# Reading a minibinder interface on a HEPN domain protein

The target is a RiboL-PSP-HEPN domain-containing protein from Enterobacterales, or possibly one domain of it: MEFNISNPTAEELITSCWVELTKITALIEQMGSTHPPVSYLTKYSIIKACGTIECSFKAVISDHQYHGVPPQIQNFIDEKFRNSSMNPNYGNIEKSLRWFDKEWGKNFKKNINAHEHKERILDSLNSLCTARNVFSHGQNPTASFSNVIQYFKDCVLVIEIIEKSLSNEVNAV

The starting design is an 82-residue minibinder: MRRRRRLLEALRYSARVVEKQYRDSLEELRELFGEPPELYTPADRAALRRFLAEHVEDFRRFRERVRRRFRRARRRERRERR

The predicted pose of the binder on its target:
Amino acid sequence: MEFNISNPTAEELITSCWVELTKITALIEQMGSTHPPVSYLTKYSIIKACGTIECSFKAVISDHQYHGVPPQIQNFIDEKFRNSSMNPNYGNIEKSLRWFDKEWGKNFKKNINAHEHKERILDSLNSLCTARNVFSHGQNPTASFSNVIQYFKDCVLVIEIIEKSLSNEVNAV
Amino acid sequence: MRRRRRLLEALRYSARVVEKQYRDSLEELRELFGEPPELYTPADRAALRRFLAEHVEDFRRFRERVRRRFRRARRRERRERR
């Protein structure tokens, strides 16, 4: 599957995760879906997919201006954003965008709402985050491995939309 | 000078983030192999071992890509200093 991601860190993370998910798909098909390792591979996949989306959105947002600001601001971004633990749900993504530029937050909401598959994309983002959060509360999620694949693909679309939302070139001719 | 430093710093950050993900994945996969053997058949253990070996190889390839990117960035610096 081809992804339209221009940020080099996010592109590497997403591609690496996708390659690993396709290998896990083949592994589960070889074993059979009822074999004991499948539940652990599904858990691993949820953690990896959600972590990949978190690192990707933070890289996309922070890289946009990181090298254009003084070292003191770079340190602030590092400590408070890049190195933070942040669930990649819609609210945190939208809030993160507004921290850097209120117009980015507005663009993101507009671009999500205009997307043909808005409801599916937002449902997948919430579902991936919920599946990861269930582990934090000592429970097991009900998501299947095939669910994780779909969630990841839709979450990558969210990353693409974030990249489009960082543009202030609405008046460009 | 300043553009070169930005590029090298960006490459270092990118490499660090992606490397951490590879290392975290390897740790999680090693814990998967640490489950009691009675849960896994010999065929399943062999398949998991191959998958782990592929992950280690992917990590080695990533590190080689990083080294090439740094070499390319340094060559670009030399051209600009002329």

The site is almost entirely helical. The binder's first helix runs past target His67, Thr9, Leu13, Lys48 and Tyr44. Its connecting loop covers target Pro36 and Pro37, and its second helix returns along target His35, Met31, Leu27, Lys23 and Glu12.

Every structure and outcome here is a computed prediction, with no affinity measurement behind it. Each trial edits the best design so far, called the template.

## The two helices along the site

What does S14A/Q21K/L48F do to the starting design? It is predicted to destabilize the complex severely, and the binder shifts to a different pose. Binder Ser14 hydrogen-bonded to target Thr9, which alanine cannot do. Binder residue 21 leaves target Leu13, Lys48 and Thr52 for Met31 and His35, while residue 48 leaves Met31, Pro37 and Leu41 for Tyr44 and Ile47. A lysine beside target Lys48 might be repelled, but the edits cannot be separated.

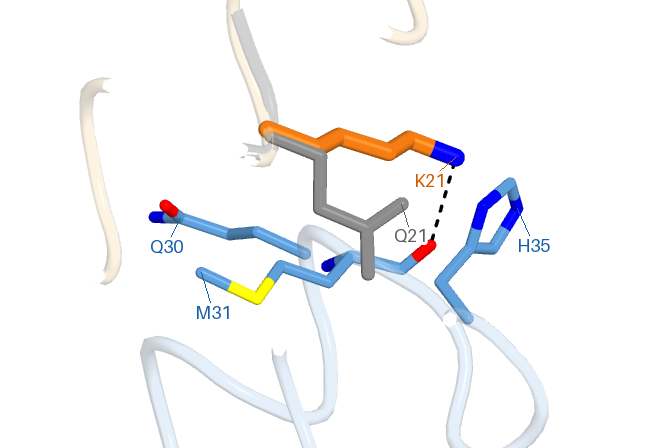
Q21K near target Gln30, Met31 and His35, with the template overlaid on the variant's pose, the old side chain gray, the new one orange and target residues blue. Here and below, any dashes link polar atoms that lie close in one sampled model; some don't hold up in repeat predictions, and the text doesn't count them.

How does A10L/S14A/Y22R/L29F fare? It ranks far worse, and no reliable pose emerges. The edits remove the hydroxyls that binder Ser14 and Tyr22 offered to target Thr9 and Ser16, and enlarge the side chains facing target His67 and Tyr44. Lost hydrogen bonds and crowding are both plausible causes.

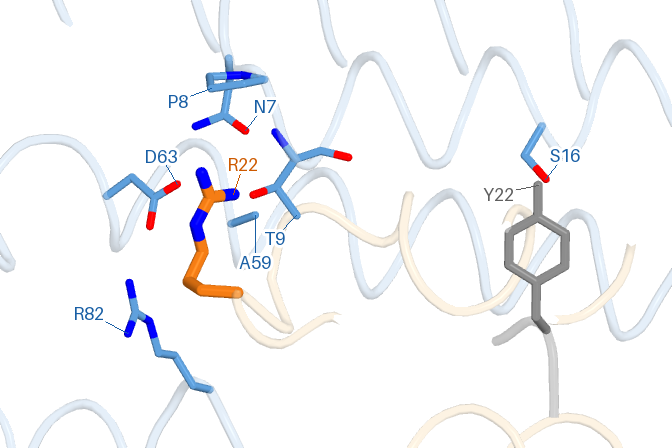
Y22R overlaid on the template's pose, with target residues including Thr9, Ser16 and Asp63.

What follows from Y13W/A47V/L48F/F62L? Predicted affinity decreases sharply. Binder Trp13 adds target Thr9 to its contact with Arg82, Val47 settles against Met31, Phe48 trades Met31 for Tyr40, and Leu62 still touches Glu12. However, the unedited binder Val18 loses target Glu12 and Leu13, and binder Tyr22 loses its bond to Ser16. Added bulk may lift the first helix from its seat.

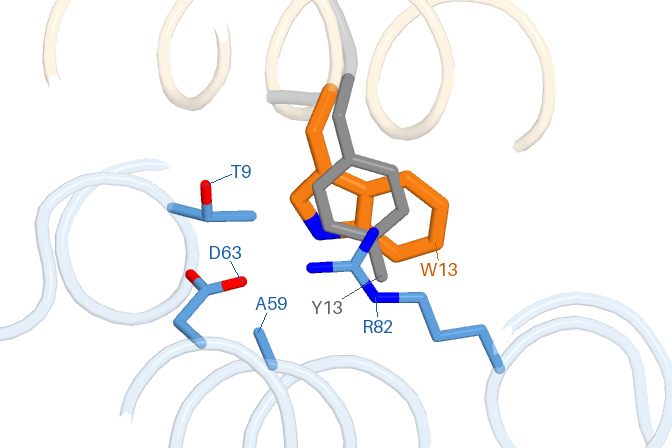
Y13W with target Thr9, Ala59, Asp63 and Arg82.

What is the effect of Q21H/S25T/L32I? The variant underperforms badly in silico. Binder His21 lies against target Leu13, Gly51, Thr52 and Cys55 but lacks glutamine's hydrogen bond to Thr52. Binder Thr25 touches target Tyr44 without serine's bonds to Tyr44 and Lys48, and Ile32 exchanges target Leu41 for Tyr44. The loss of polar contacts in the middle of the first helix is a likely cost.

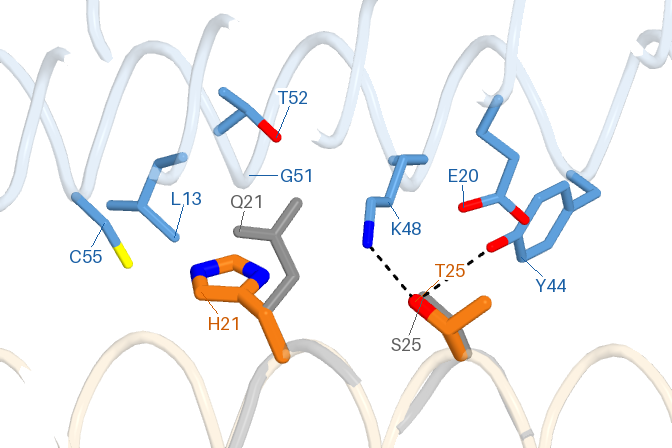
Q21H and S25T with target residues including Leu13, Tyr44, Lys48 and Thr52.

Where does A10G/D44E/R71E rank? It ranks worse than the template. Binder Glu44 keeps aspartate's hydrogen bond to target His35 but no longer rests on Pro37, and the nearby binder Tyr40 and Leu48 lose some packing. Binder position 10 only grazes target His67, and position 71 has no lasting contact. Glycine could still matter by weakening the helix.

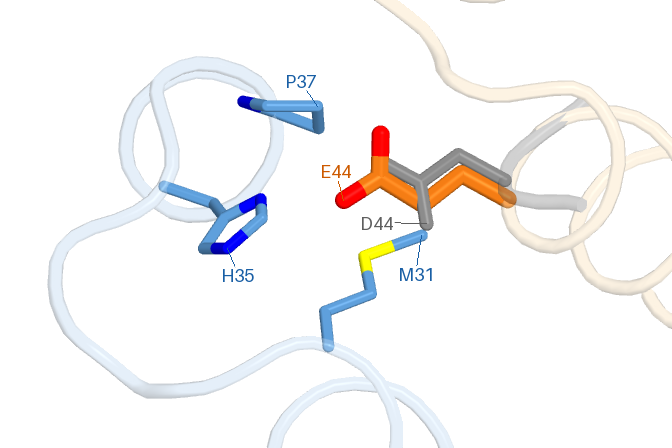
D44E with target Met31, His35 and Pro37.

How does the complex respond to Y13R/Q21E/E28H/E54Y? The set is predicted to be very harmful, leaving no dependable pose. In the template, binder Tyr13 lies on target Arg82, Gln21 bonds to Thr52, Glu28 touches Tyr44 and Glu54 brushes Lys23. Arginine facing arginine is a possible problem, though every edit here alters charge.

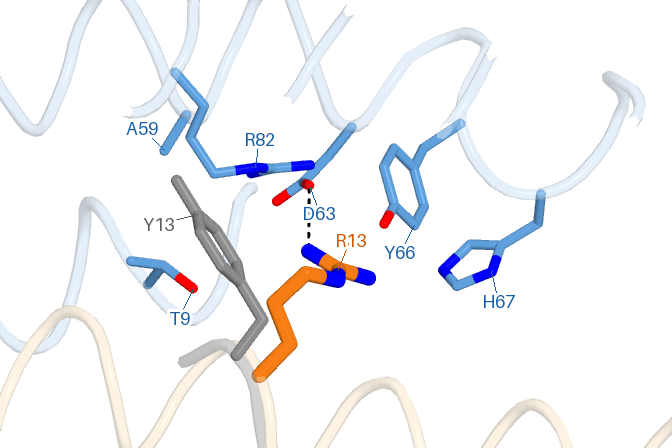
Y13R with target residues including Asp63, Tyr66 and Arg82.

What about Q21H/L32I/D44E? Predicted affinity decreases. Binder His21 again makes no bond to target Thr52, Ile32 again swaps Leu41 for Tyr44, and Glu44 holds His35 while losing Pro37. The decline is smaller than with Q21H/S25T/L32I, which suggests that Ser25 is preferable to threonine, that Glu44 compensates, or both.

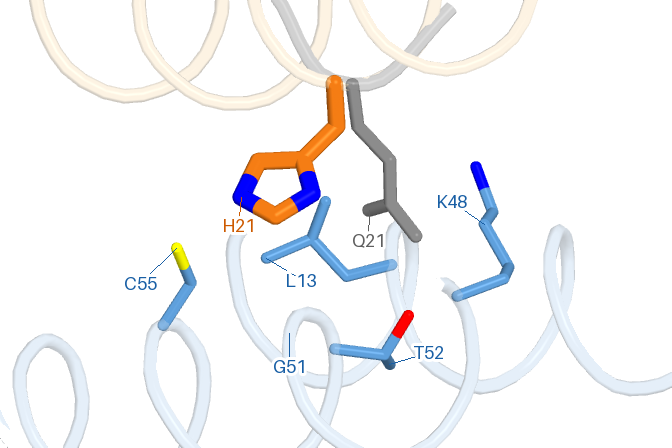
Q21H with target Leu13, Lys48, Gly51, Thr52 and Cys55.

What comes of V17W/S25W/E28L/F51N? It ranks far worse and docks differently. Binder Val17 sat against target Thr9, Leu13 and Cys55, and Ser25 against Tyr44 and Lys48. As tryptophans they land on Met31 and on Leu27 and Leu41, respectively, while binder Leu28 only skims target Lys23. Binder Phe51 covered target Glu20, Lys23, Ile24 and Leu27, whereas Asn51 ends up by Tyr40, Lys43 and Phe135. Overfilling tight positions while removing a broad hydrophobic contact probably undoes the original fit.

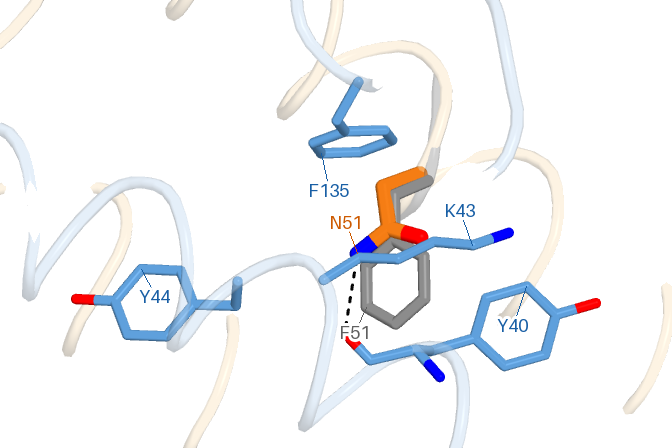
F51N near target Tyr40, Lys43, Tyr44 and Phe135, with the template overlaid on the variant's pose.

## The loop and the flanking contacts

How does R6Y/S14T/Y40F/D44E compare? It outperforms the starting design in silico and becomes the template. Binder Tyr6 preserves arginine's hydrogen bond to the backbone of target His67, and Thr14 preserves the bond to Thr9. In the loop, binder Phe40 still covers target Pro36 and Pro37 and now reaches the target's Tyr40. Binder Glu44 bonds to target His35 and touches Met31 and Pro37, while binder Glu28 and Leu32 gain target Ile47 and Tyr44, respectively.

Extending nonpolar packing while keeping the hydrogen bonds may explain the gain. No edit earns the credit alone, and D44E has also appeared in variants that ranked worse.

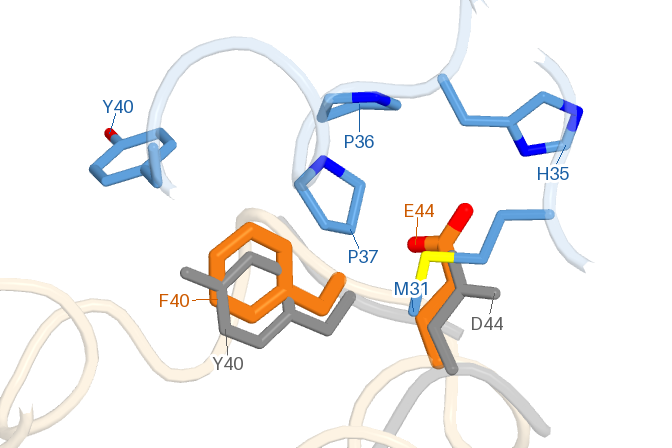
D44E and Y40F with target Met31, His35, Pro36, Pro37 and Tyr40.

What does F33M/L48E/F62W do to this template? It is predicted to destabilize the complex greatly, and the pose is uncertain. Binder Phe33 touched target Leu41, Phe62 lay on Glu12, and Leu48 filled the patch formed by Met31, Pro37 and Leu41. Placing a carboxylate in that nonpolar patch is the most obvious suspect.

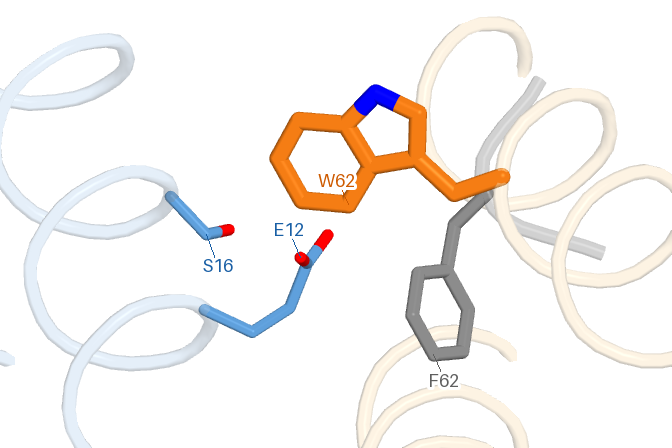
F62W overlaid on the template's pose, with target Glu12 and Ser16.

How does Y13R/Y22L/A47L turn out? Predicted affinity decreases. Binder Arg13 forms a salt bridge with target Asp63 and touches Tyr66, but brings its positive charge close to Arg82, and binder Tyr6 loses its bond to His67. Binder Leu22 cannot make tyrosine's hydrogen bond to target Ser16. Binder Leu47 packs more fully on target Leu27, Gln30 and Met31, apparently without making up for these costs.

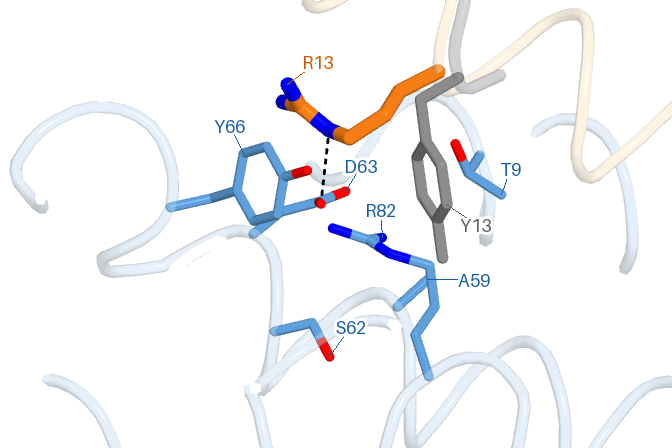
Y13R with target residues including Thr9, Asp63, Tyr66 and Arg82.

What results from S25D/E44D/L48A/E54D? The set is predicted to be harmful. Binder Asp25 gains a salt bridge to target Lys48 but sits near the like-charged Glu20. The other edits shorten side chains: binder Asp44 keeps target His35 but loses Met31, Ala48 no longer reaches its hydrophobic patch, and Asp54 loses the salt bridge to target Lys23. Reach seems to matter along the second helix.

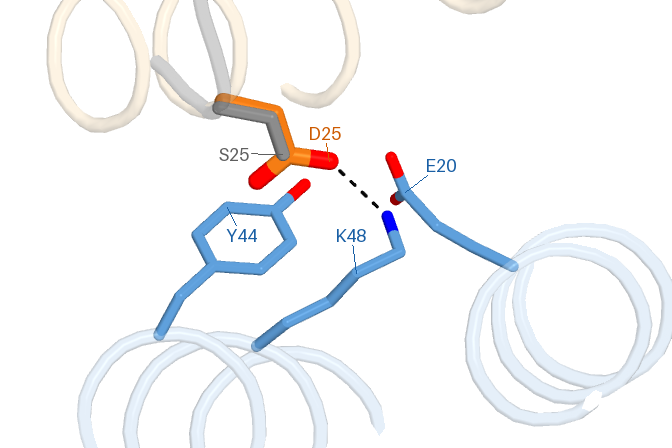
S25D with target Glu20, Tyr44 and Lys48.

Where does Y13R/S25T/R81L stand? It ranks far worse. Binder Arg13 again pairs with target Asp63 close to Arg82, and binder Tyr6 again loses its bond to the His67 backbone, so the arginine may disturb this end of the helix. Binder Thr25 bonds to target Lys48 but not to Tyr44, and position 81 stays out of contact. These changes do not clearly account for the size of the drop.

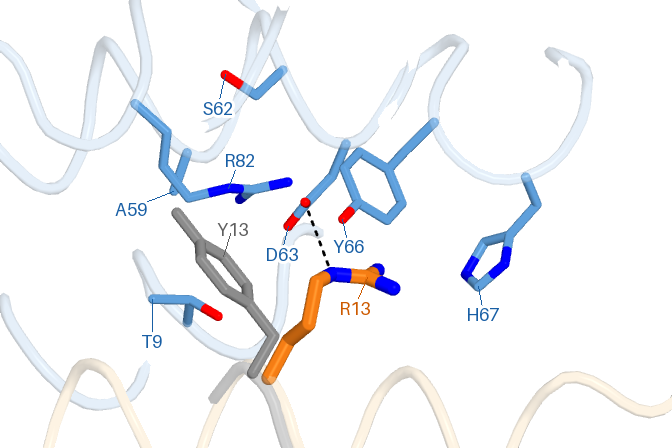
Y13R with target residues including Asp63, Tyr66, His67 and Arg82.

What happens with E9R/Q21K/E54A/H55A? Predicted affinity decreases steeply, and the binder cannot be placed with confidence. The alanines remove binder Glu54's salt bridge to target Lys23 and binder His55's hydrogen bond to Glu20. Positive charges also replace binder Glu9, beside target His67, and Gln21, on Leu13. An already arginine-rich binder thus becomes more positive while losing polar partners, which may explain the result.

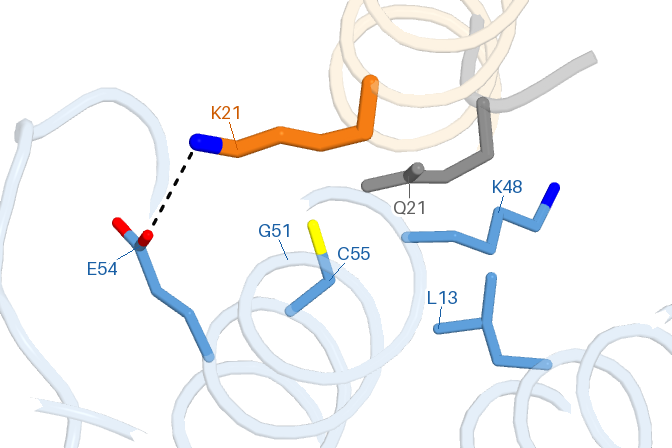
Q21K with target residues including Leu13, Lys48 and Cys55.

## The surface around target Tyr44 and Met31

How does Q21E/S25D/E44Q/L48Y perform? It underperforms by a wide margin in silico. Binder Glu21 still touches target Leu13, and Asp25 again lies between an attractive Lys48 and a repulsive Glu20. Binder Gln44 bonds to the backbone of target Met31 instead of His35, and Tyr48 makes only glancing contact with Leu27 and Met31. Both lose target Pro37, suggesting a loosened grip near the loop.

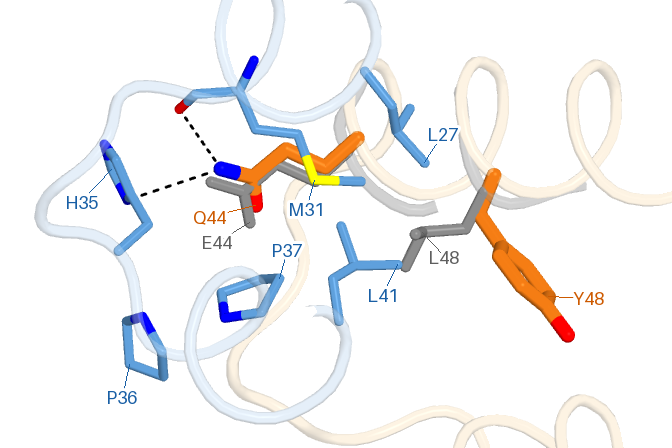
E44Q and L48Y with target residues including Met31, His35, Pro37 and Leu41.

What does E28L/A43E/V66A change? It is predicted to stabilize the complex, and all three edits enter the template. Binder Leu28 touches target Tyr44 and Ile47 as glutamate did, but offers these largely nonpolar residues a hydrocarbon surface in place of a charge. Binder Pro37 gains contact with target Tyr40, while Ser25 gives up its bond to Tyr44.

Leu28 is a plausible contributor, since binder positions 43 and 66 make no lasting contact, although they could affect the fold. E28L also featured in the much poorer V17W/S25W/E28L/F51N, so it does not rescue every background.

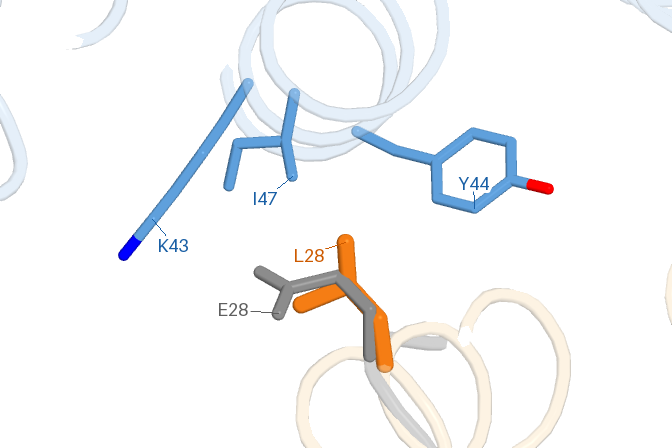
E28L with target Lys43, Tyr44 and Ile47.

What is the outcome of V17A/Q21M/L39M/R69E? It ranks far worse, with a rearranged pose. Binder Ala17 loses valine's contact with target Thr9, and Met21 moves from Leu13 to Met31 and His35. In the loop, binder residue 39 leaves target Pro36 for Lys48, Gly51 and Thr52. Binder Glu69 loses arginine's faint contact with target Glu12. Val17 and Gln21 may help hold the helix in register.

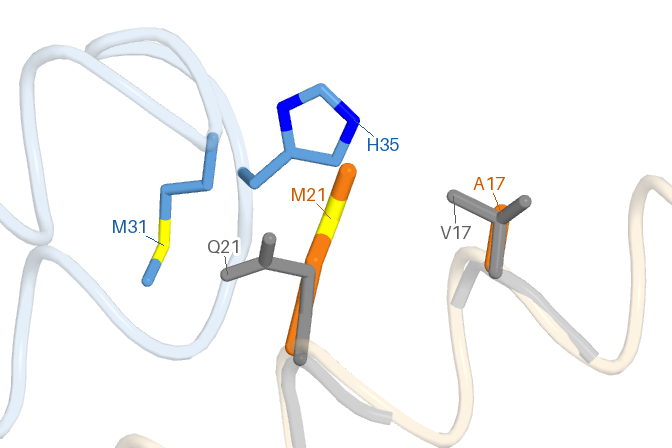
Q21M and V17A with target Met31 and His35, the template overlaid on the variant's pose.

How does Y6S/Y22H/L28I/F33Y fare? The set is predicted to be strongly harmful. Binder Ser6 touches target His67 without bonding to its backbone, and His22 loses the link to Ser16. Binder Ile28 keeps target Tyr44 and Ile47, but Tyr33 loses phenylalanine's packing on Tyr40 and Leu41, perhaps because its hydroxyl fits poorly. Attachments spread along the first helix disappear together, which probably explains the decline.

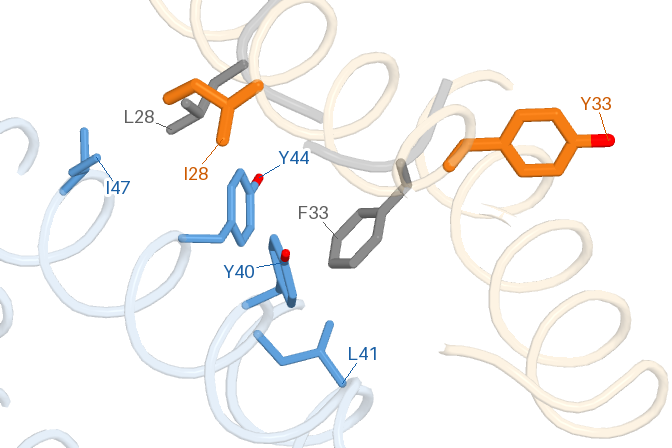
L28I and F33Y with target Tyr40, Leu41, Tyr44 and Ile47.

## What the site wants from a binder

The best design combines R6Y/S14T/Y40F/D44E with E28L/A43E/V66A. It ranks better than the start and has a confidently modelled interface: MRRRRYLLEALRYTARVVEKQYRDSLELLRELFGEPPELFTPEERAALRRFLAEHVEDFRRFRERARRRFRRARRRERRERR

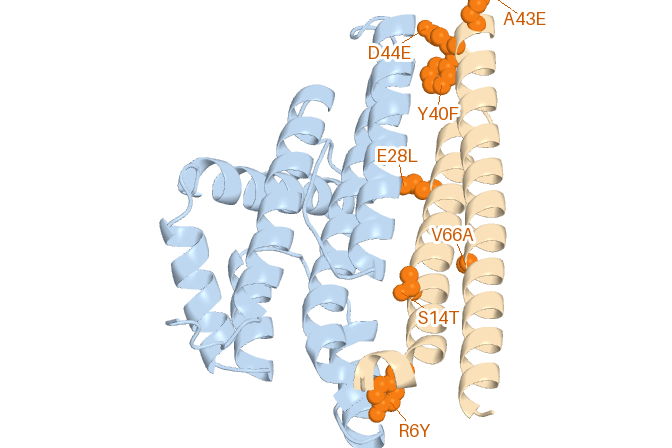
The whole final complex, with the target pale blue, the binder pale orange and side chains that differ from the start as orange spheres.

Because edits always came in groups, preferences at single positions remain inferences. The predictions favor a hydrophobic center: binder Leu28, Leu29, Leu32 and Phe33 against target Tyr40, Leu41, Tyr44 and Ile47, and binder Phe40 over the target's prolines. On the second helix, they favor Leu48 on target Met31, Pro37 and Leu41, and Phe51 across Ile24 and Leu27.

Around that center, they favor hydrogen bonds from binder Tyr6 to the target's His67 backbone, Thr14 to Thr9, Tyr22 to Ser16, Ser25 to Lys48, Glu44 to His35 and His55 to Glu20. Acidic binder residues 54 and 58 suit target Lys23, and binder Arg65 suits Glu12. Binder Val17, Val18 and Gln21 fit the stretch around target Thr9 and Leu13.

Every variant that replaced binder Tyr13, Val17, Gln21, Tyr22, Ser25 or Leu48 ranked worse. The predictions argue against bulk at binder positions 17 and 25, against shrinking, enlarging or charging Leu48, and against salt bridges that bring like charges together, as binder Arg13 and Asp25 do.